The binder in this study covers a helical face of a WXG100 family type VII secretion target from Amycolatopsis, a surface that mixes charged and polar side chains with alanines, methionines and phenylalanines. All structures are models, and each effect comes from comparing computed interface scores, not from measurement.

Target sequence: MDASPDGGTEAAATTFAARAQEATRNLYRQASGLDGGGGLGSAAEVSEVLASLRLLTENVGRSLPELGAWLERRMCAGDLPQREFDAITRSVFDAASALARAQNLTMQLSQELGAAEVASRELMA

Starting minibinder, 64 residues: MSEEDRETEEPIRSAEFYLDSLAQNLIALRAAGVGENDPTYQKLFESYQRLLKMYNRYVARRDS

In silico complex, binder last:
Amino acid sequence: MDASPDGGTEAAATTFAARAQEATRNLYRQASGLDGGGGLGSAAEVSEVLASLRLLTENVGRSLPELGAWLERRMCAGDLPQREFDAITRSVFDAASALARAQNLTMQLSQELGAAEVASRELMA
Amino acid sequence: MSEEDRETEEPIRSAEFYLDSLAQNLIALRAAGVGENDPTYQKLFESYQRLLKMYNRYVARRDS
């Protein structure tokens, strides 16, 4: 029998999340000069980084409701004893409500990164 | 109050907190000019509707 037709084993959501973590860690190392990194070279580079970070936070914010919805769907399995179902339901609600609050924070973060980007562009005039 | 009544109240409180968080996000999105044609708004609103139905069932069970 053949392998799954989706053959792409590296496209799992955890792989994408790990790559985002690695990329942002490398940004920190570059900007701070750790391990001989070059730092940031100009106000234009800072502005471009801020624009990319703004888009990154918006994408994080879009992903959080999807994770919350996935957790909600797990509550629909109905064979558990009532006490265990209530405990699972509480945990799902608590996790999903933390994700909802996180999504609000990403909206605020995106706004502040946009303000920083706009202000930093004035340094280039 | 029985132990089962307390155990039922915990999911109800968590659901109320989640409903409030979703409502705050929908309000914040509308204040930012993001409305019902946006996929993120739509996803949050669908979650709110589903949670409200589940919440109402929990409250009805508690009260019956």
């Amino acid at each position: 029998m053949d392998a799954s037709p989706d053959g792409g084993t590296e496209a799992a959501a955890t792989t994408f999340a790990a790559r985002a973590q690695e990329a942002t860690r490398n940004l920190y190392r570059q900007a701070s000069g750790l391990d001989g990194g070059g730092g940031l070279g100009s106000a234009a580079e800072v502005s471009e980084v801020l624009a990319s970070l703004r888009l990154l936070t918006e994408n994080v914010g879009r992903s959080l409701p999807e994770l919350g919805a996935w957790l909600e769907r797990r509550m629909c399995a109905g064979d558990l004893p009532q006490r265990e179902f209530d405990a699972i339901t509480r945990s799902v609600f608590d996790a999903a409500s933390a994700l909802a609050r996180a999504q609000n924070l990403t909206m605020q973060l995106s706004q502040e990164l946009g303000a920083a980007e706009v202000a930093s562009r004035e340094l280039m005039a | 109050m029985s132990e089962e009544d307390r155990e039922t109240e915990e999911p109800i409180r968590s659901a109320e907190f989640y409903l409030d968080s979703l409502a705050q996000n929908l309000i914040a999105l509308r204040a930012a000019g993001v409305g019902e044609n946006d996929p993120t708004y739509q996803k949050l609103f669908e979650s709110y509707q589903r949670l409200l139905k589940m919440y109402n069932r929990y409250v009805a069970r508690r009260d019956s």

Each variant is made from and compared with the reference, the best design so far. Replacements are always in the binder.

## Position 15

What does A15F, which adds an aromatic ring to the binder's first helix, do? Predicted affinity is lower. The model cannot place either the starting design or this variant reliably on the target, so contacts offer no explanation.

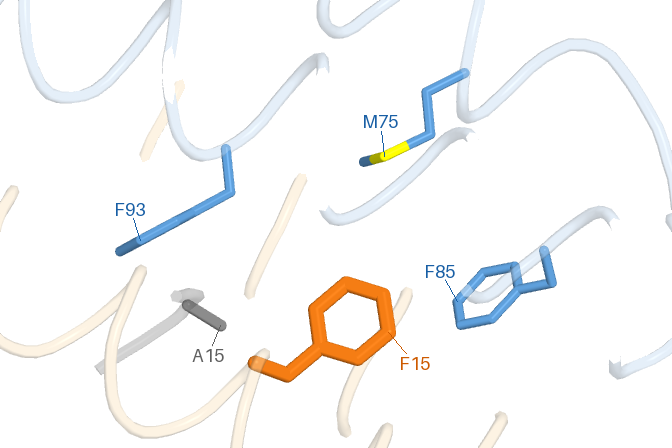
A15F near target M75, F85 and F93, with the old side chain gray, the new one orange and target residues blue. Here and below, any dashes link polar atoms that lie close in one sampled model; the text goes by what most predictions agree on, which may be fewer bonds.

## Position 25

How does N25T, also in the first helix, compare? It is inferior by the score. Threonine is shorter than asparagine and trades the amide for a hydroxyl, but with both poses uncertain, no particular lost bond can be blamed.

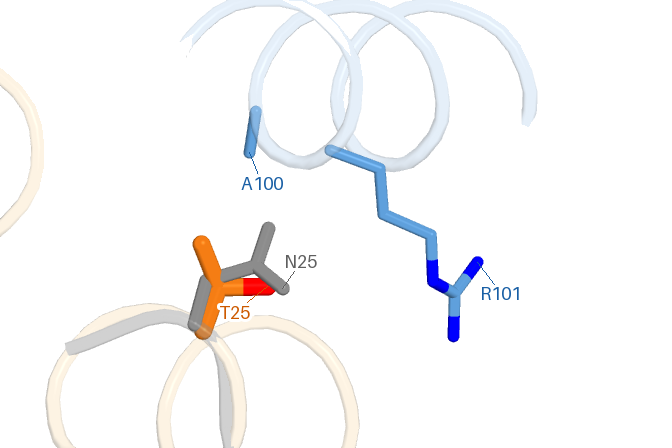
N25T near target A100 and R101, with the old binder laid onto the new pose.

## Position 21

What follows from S21R in the same helix? It is predicted to diminish binding. A small polar side chain becomes long and positive, and the binder still has no dependable placement.

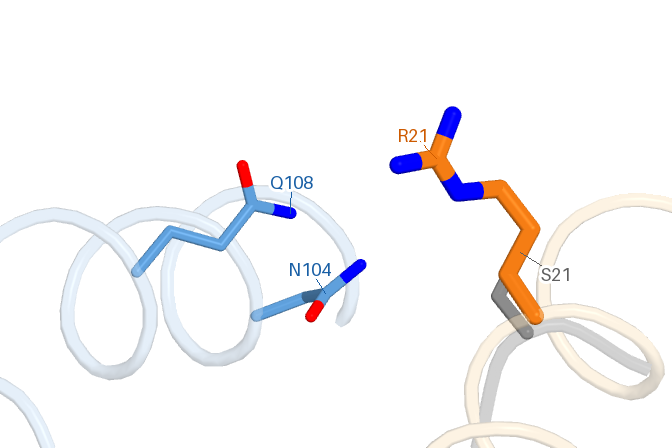
S21R near target N104 and Q108, with the old binder laid onto the new pose.

## Position 29

Does L29F, late in the first helix, make a difference? Predicted binding is essentially unchanged. Both side chains are hydrophobic, and neither yields a trustworthy pose.

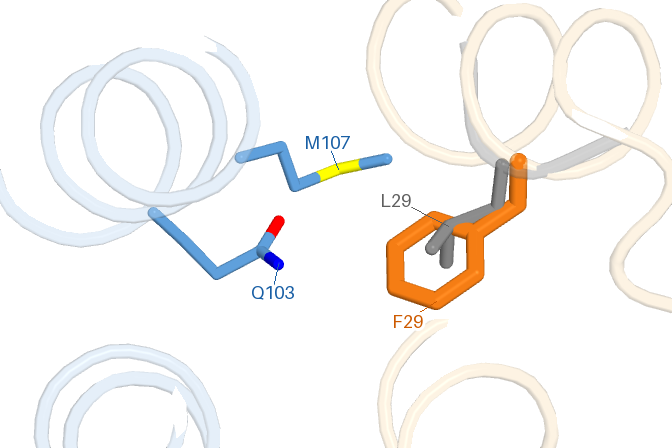
L29F near target Q103 and M107.

## Positions 15 and 54

What happens when A15K in the first helix joins M54N in the second? Predicted binding is reduced. Both replace nonpolar side chains with polar ones, but the docking stays unresolved and their effects cannot be separated.

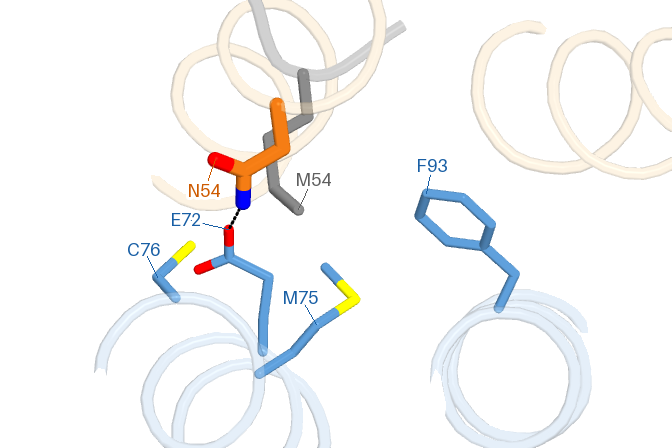
M54N near target E72, M75, C76 and F93.

## Positions 14 and 44

How does the pair S14R and L44G, one in each helix, fare? Predicted affinity is lower. Arginine adds bulk and charge, while glycine removes a hydrophobic side chain and tends to loosen helices. Either could contribute; there is no reliable pose to consult.

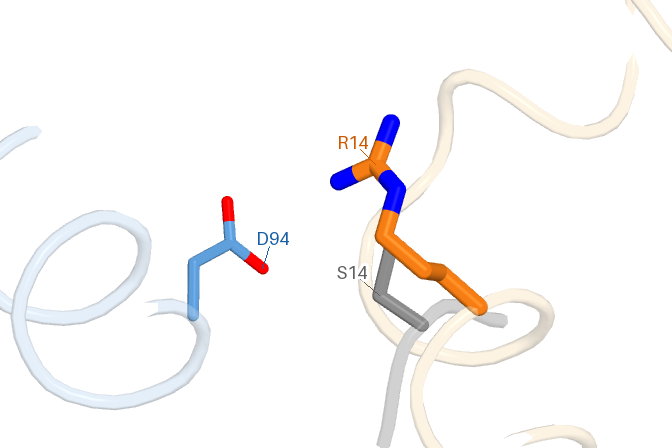
S14R near target D94, with the old binder laid onto the new pose.

## Tyrosine at 14

What about S14Y alone? This variant is inferior by the score. It puts a large, uncharged ring in place of serine, and its position on the target remains uncertain.

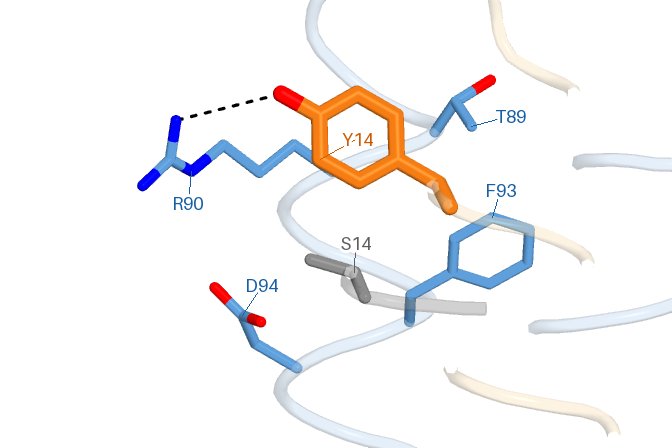
S14Y near target T89, R90, F93 and D94.

## Position 22

Where does L22F, in the middle of the first helix, leave the design? Predicted affinity is about the same. Exchanging a branched hydrophobic side chain for an aromatic one does not settle the pose.

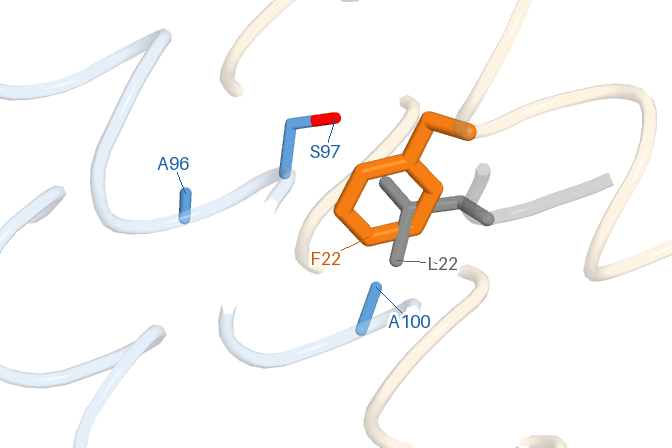
L22F near target A96, S97 and A100.

## Aspartate at 14

What does a negative charge, S14D, bring? It is predicted to diminish binding, again without a credible pose. Tyrosine, aspartate and arginine (the last alongside L44G) have all fallen short here. Each is larger than serine, which may mean space is limited.

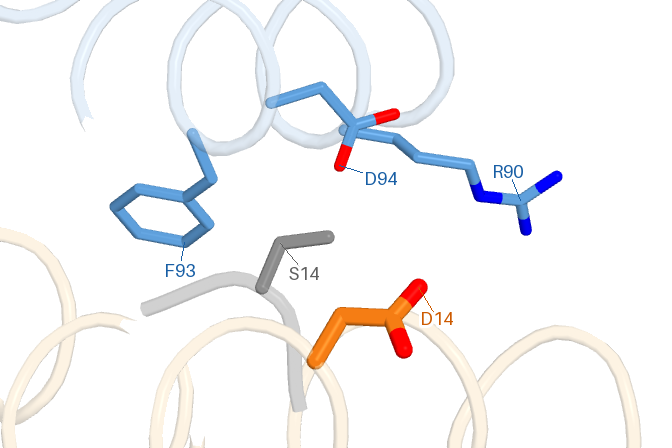
S14D near target R90, F93 and D94.

## Positions 43 and 58

What is the effect of K43R with Y58L, both in the second helix? Predicted binding is improved, and the variant becomes the reference.

The model now places the binder with confidence. R43 lies against target P65, E66 and A69 and forms a salt bridge with E66, although it also sits near the like-charged R73. L58 just grazes target F93. Arginine's broad, charged tip suits a glutamate partner, and leucine suits a nonpolar ring, but neither replacement can be credited alone.

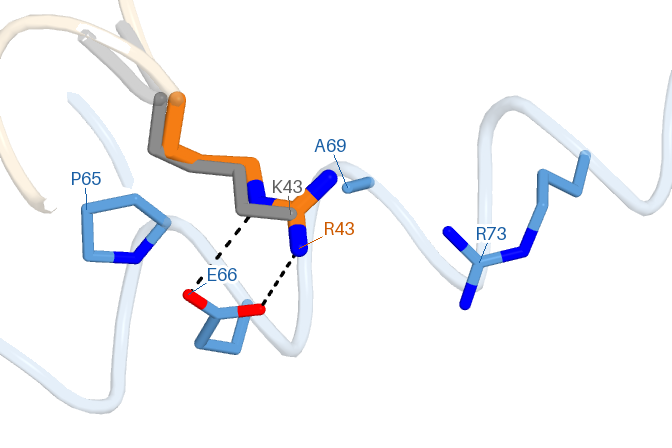
K43R with target P65, E66, A69 and R73.

## Alanine at 21

How does S21A affect the new reference? Predicted affinity is higher, so it is carried forward.

The binder's S21 forms a hydrogen bond with target S97, whereas A21 only brushes S97, A100 and R101. Losing a bond does not explain a gain. Alanine may help by favoring the helix while staying small, which would also fit the earlier result with bulky arginine.

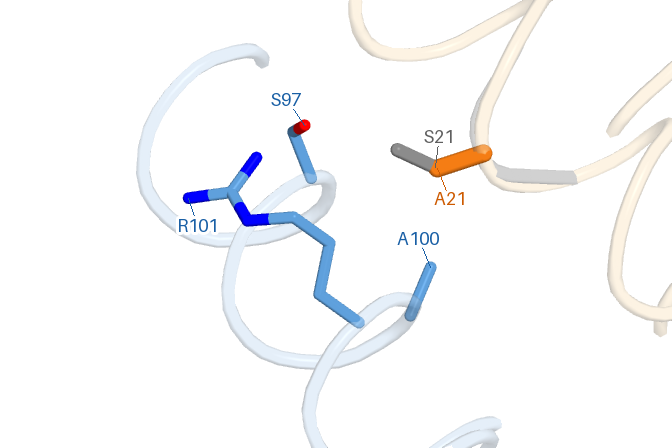
S21A with target S97, A100 and R101.

## Leucine at 25

What comes of N25L, which swaps an amide for a hydrocarbon of similar size? Predicted binding is greatly reduced.

In the reference, N25 makes hydrogen bonds to target Q103, N104 and the backbone of A100, and rests against M107. Leucine can make none of those bonds, and the pose becomes unreliable. The amide, able both to donate and to accept, probably anchors this end of the helix. The earlier loss with threonine fits that reading.

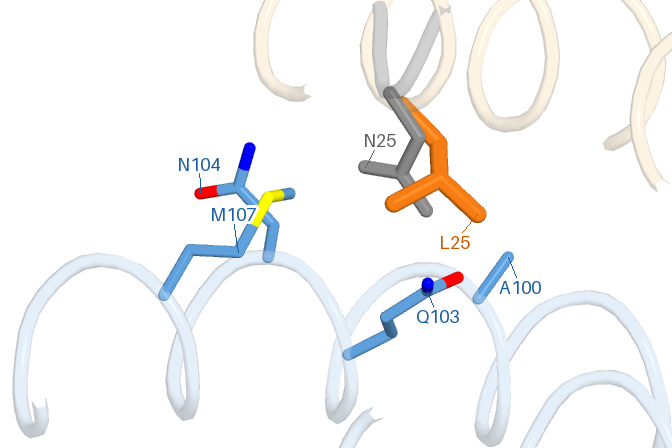
N25L with target A100, Q103, N104 and M107, the variant laid onto the reference's pose.

## Positions 50 and 61

How do R50K and R61K, two replacements in the second helix that preserve charge, compare with the reference? The pair is inferior by the score.

R50 forms a salt bridge with target E72, but K50 keeps no consistent contact. R61 bridges to target D86 and leans on Q82; K61 still touches Q82 and gains a hydrogen bond to it, but loses the bridge. The binder's S14 also loses contact with target R90. Charge alone seems insufficient, perhaps because lysine lacks arginine's reach and forked tip, though the cost cannot be divided between the positions.

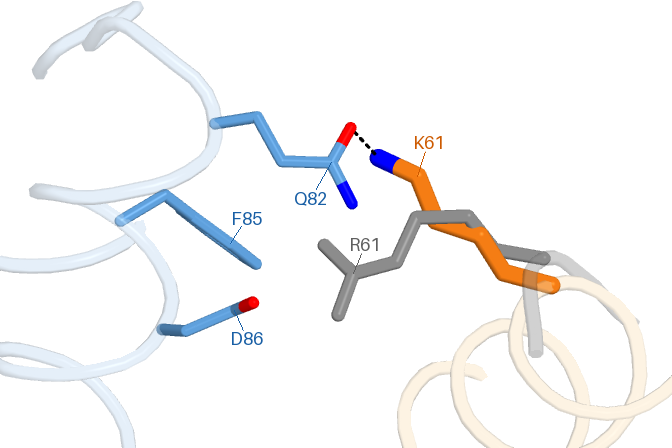
R61K with target Q82, F85 and D86.

## Threonine at 61

What does R61T do by itself? Predicted affinity is much lower.

Both the salt bridge to target D86 and the packing against Q82 disappear, and the short, neutral threonine finds no lasting partner. This variant isolates position 61 and suggests that it needs a long side chain able to pair with D86.

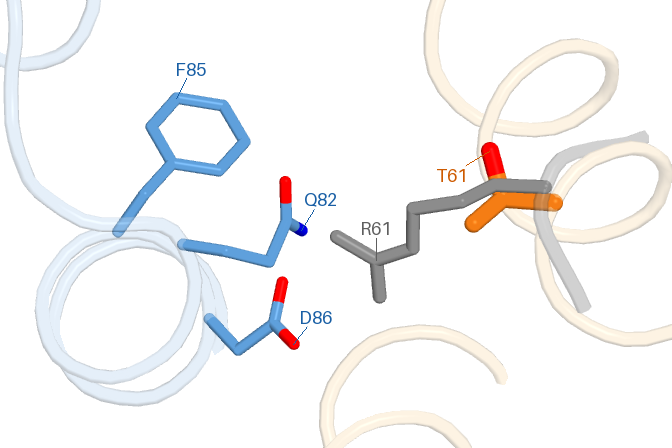
R61T with target Q82, F85 and D86.

## Position 11

What results from P11L, early in the first helix? It is predicted to boost binding greatly, and it joins the reference.

P11 contacts target D86, T89 and R90. Leucine keeps these and also reaches F93, while the binder's L58 settles more firmly against that ring. There are costs: the binder's E7 loses its salt bridge to target R83 and comes near the like-charged D86, and S14 loses its contact with R90 and hydrogen bond to D94. Better nonpolar packing plausibly outweighs them. Removing proline also restores a backbone NH, which may steady the helix.

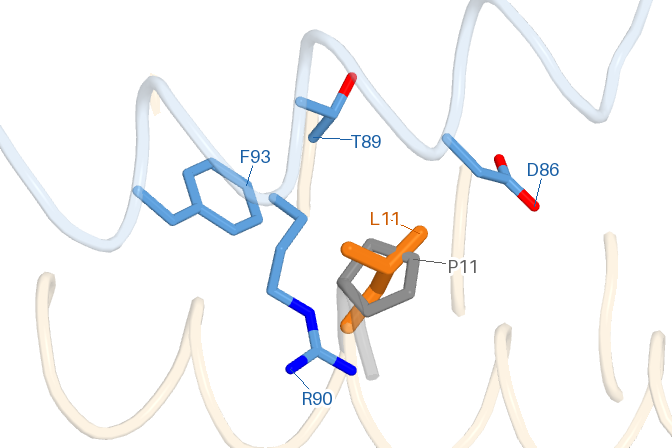
P11L with target D86, T89, R90 and F93.

## Positions 14 and 51

How does S14G in the first helix fare together with L51I in the second? The variant is superior by the score, and both replacements are kept.

S14 sits against target F93, while G14 hardly meets it. I51 retains leucine's contact with F93 and adds one with target E72, and the binder's L11 loses touch with F93. The packing around the ring appears to rearrange. Glycine fits the idea of limited room at 14, but either replacement could account for the gain.

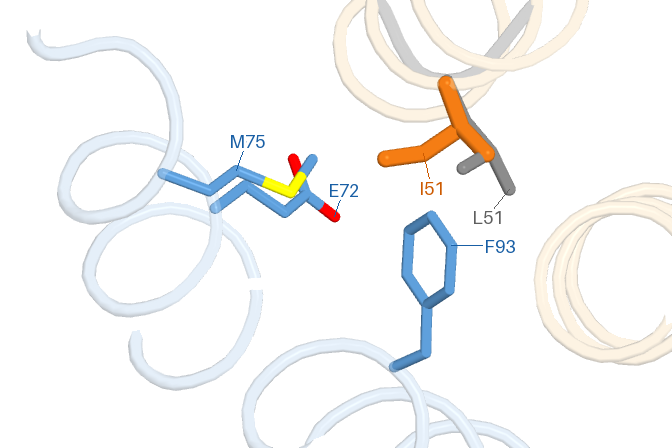
L51I with target E72, M75 and F93.

## What this target wants

That last variant is the best overall, carrying P11L, S14G, S21A, K43R, L51I and Y58L. Its predicted affinity is far higher than the starting design's, and its modelled interface is confident.

Final sequence: MSEEDRETEELIRGAEFYLDALAQNLIALRAAGVGENDPTYQRLFESYQRILKMYNRLVARRDS

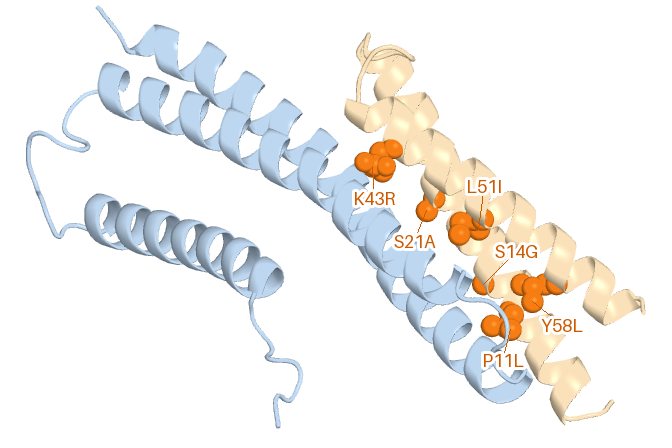
The final complex, with the target pale blue, the binder pale orange and side chains that differ from the start as orange spheres.

The predictions favor a nonpolar center with polar anchors around it. The binder's A15, I51 and L58 surround target F93, M54 covers M75 and F85, and L11 lies along D86, T89 and R90. Further along, the binder's A28 and L29 meet target M107, and L44 meets P65 and Q103.

The best-supported anchors are asparagine at binder position 25, bonded to target A100, Q103 and N104, and arginine at 61, paired with D86. Arginines at 43 and 50 reach target E66 and E72, though neither is tested alone. The binder's Y18 and S47 also form hydrogen bonds with E72, and its E7 and E10 pair with target R90; these roles rest on the model only.

The predictions favor small residues at 14, 15 and 21, although the larger ones were tried only while the pose was uncertain. They argue against proline at 11, against giving up the amide at 25, and against trading the arginines at 50 and 61 for shorter side chains, even a pair that keeps the charge.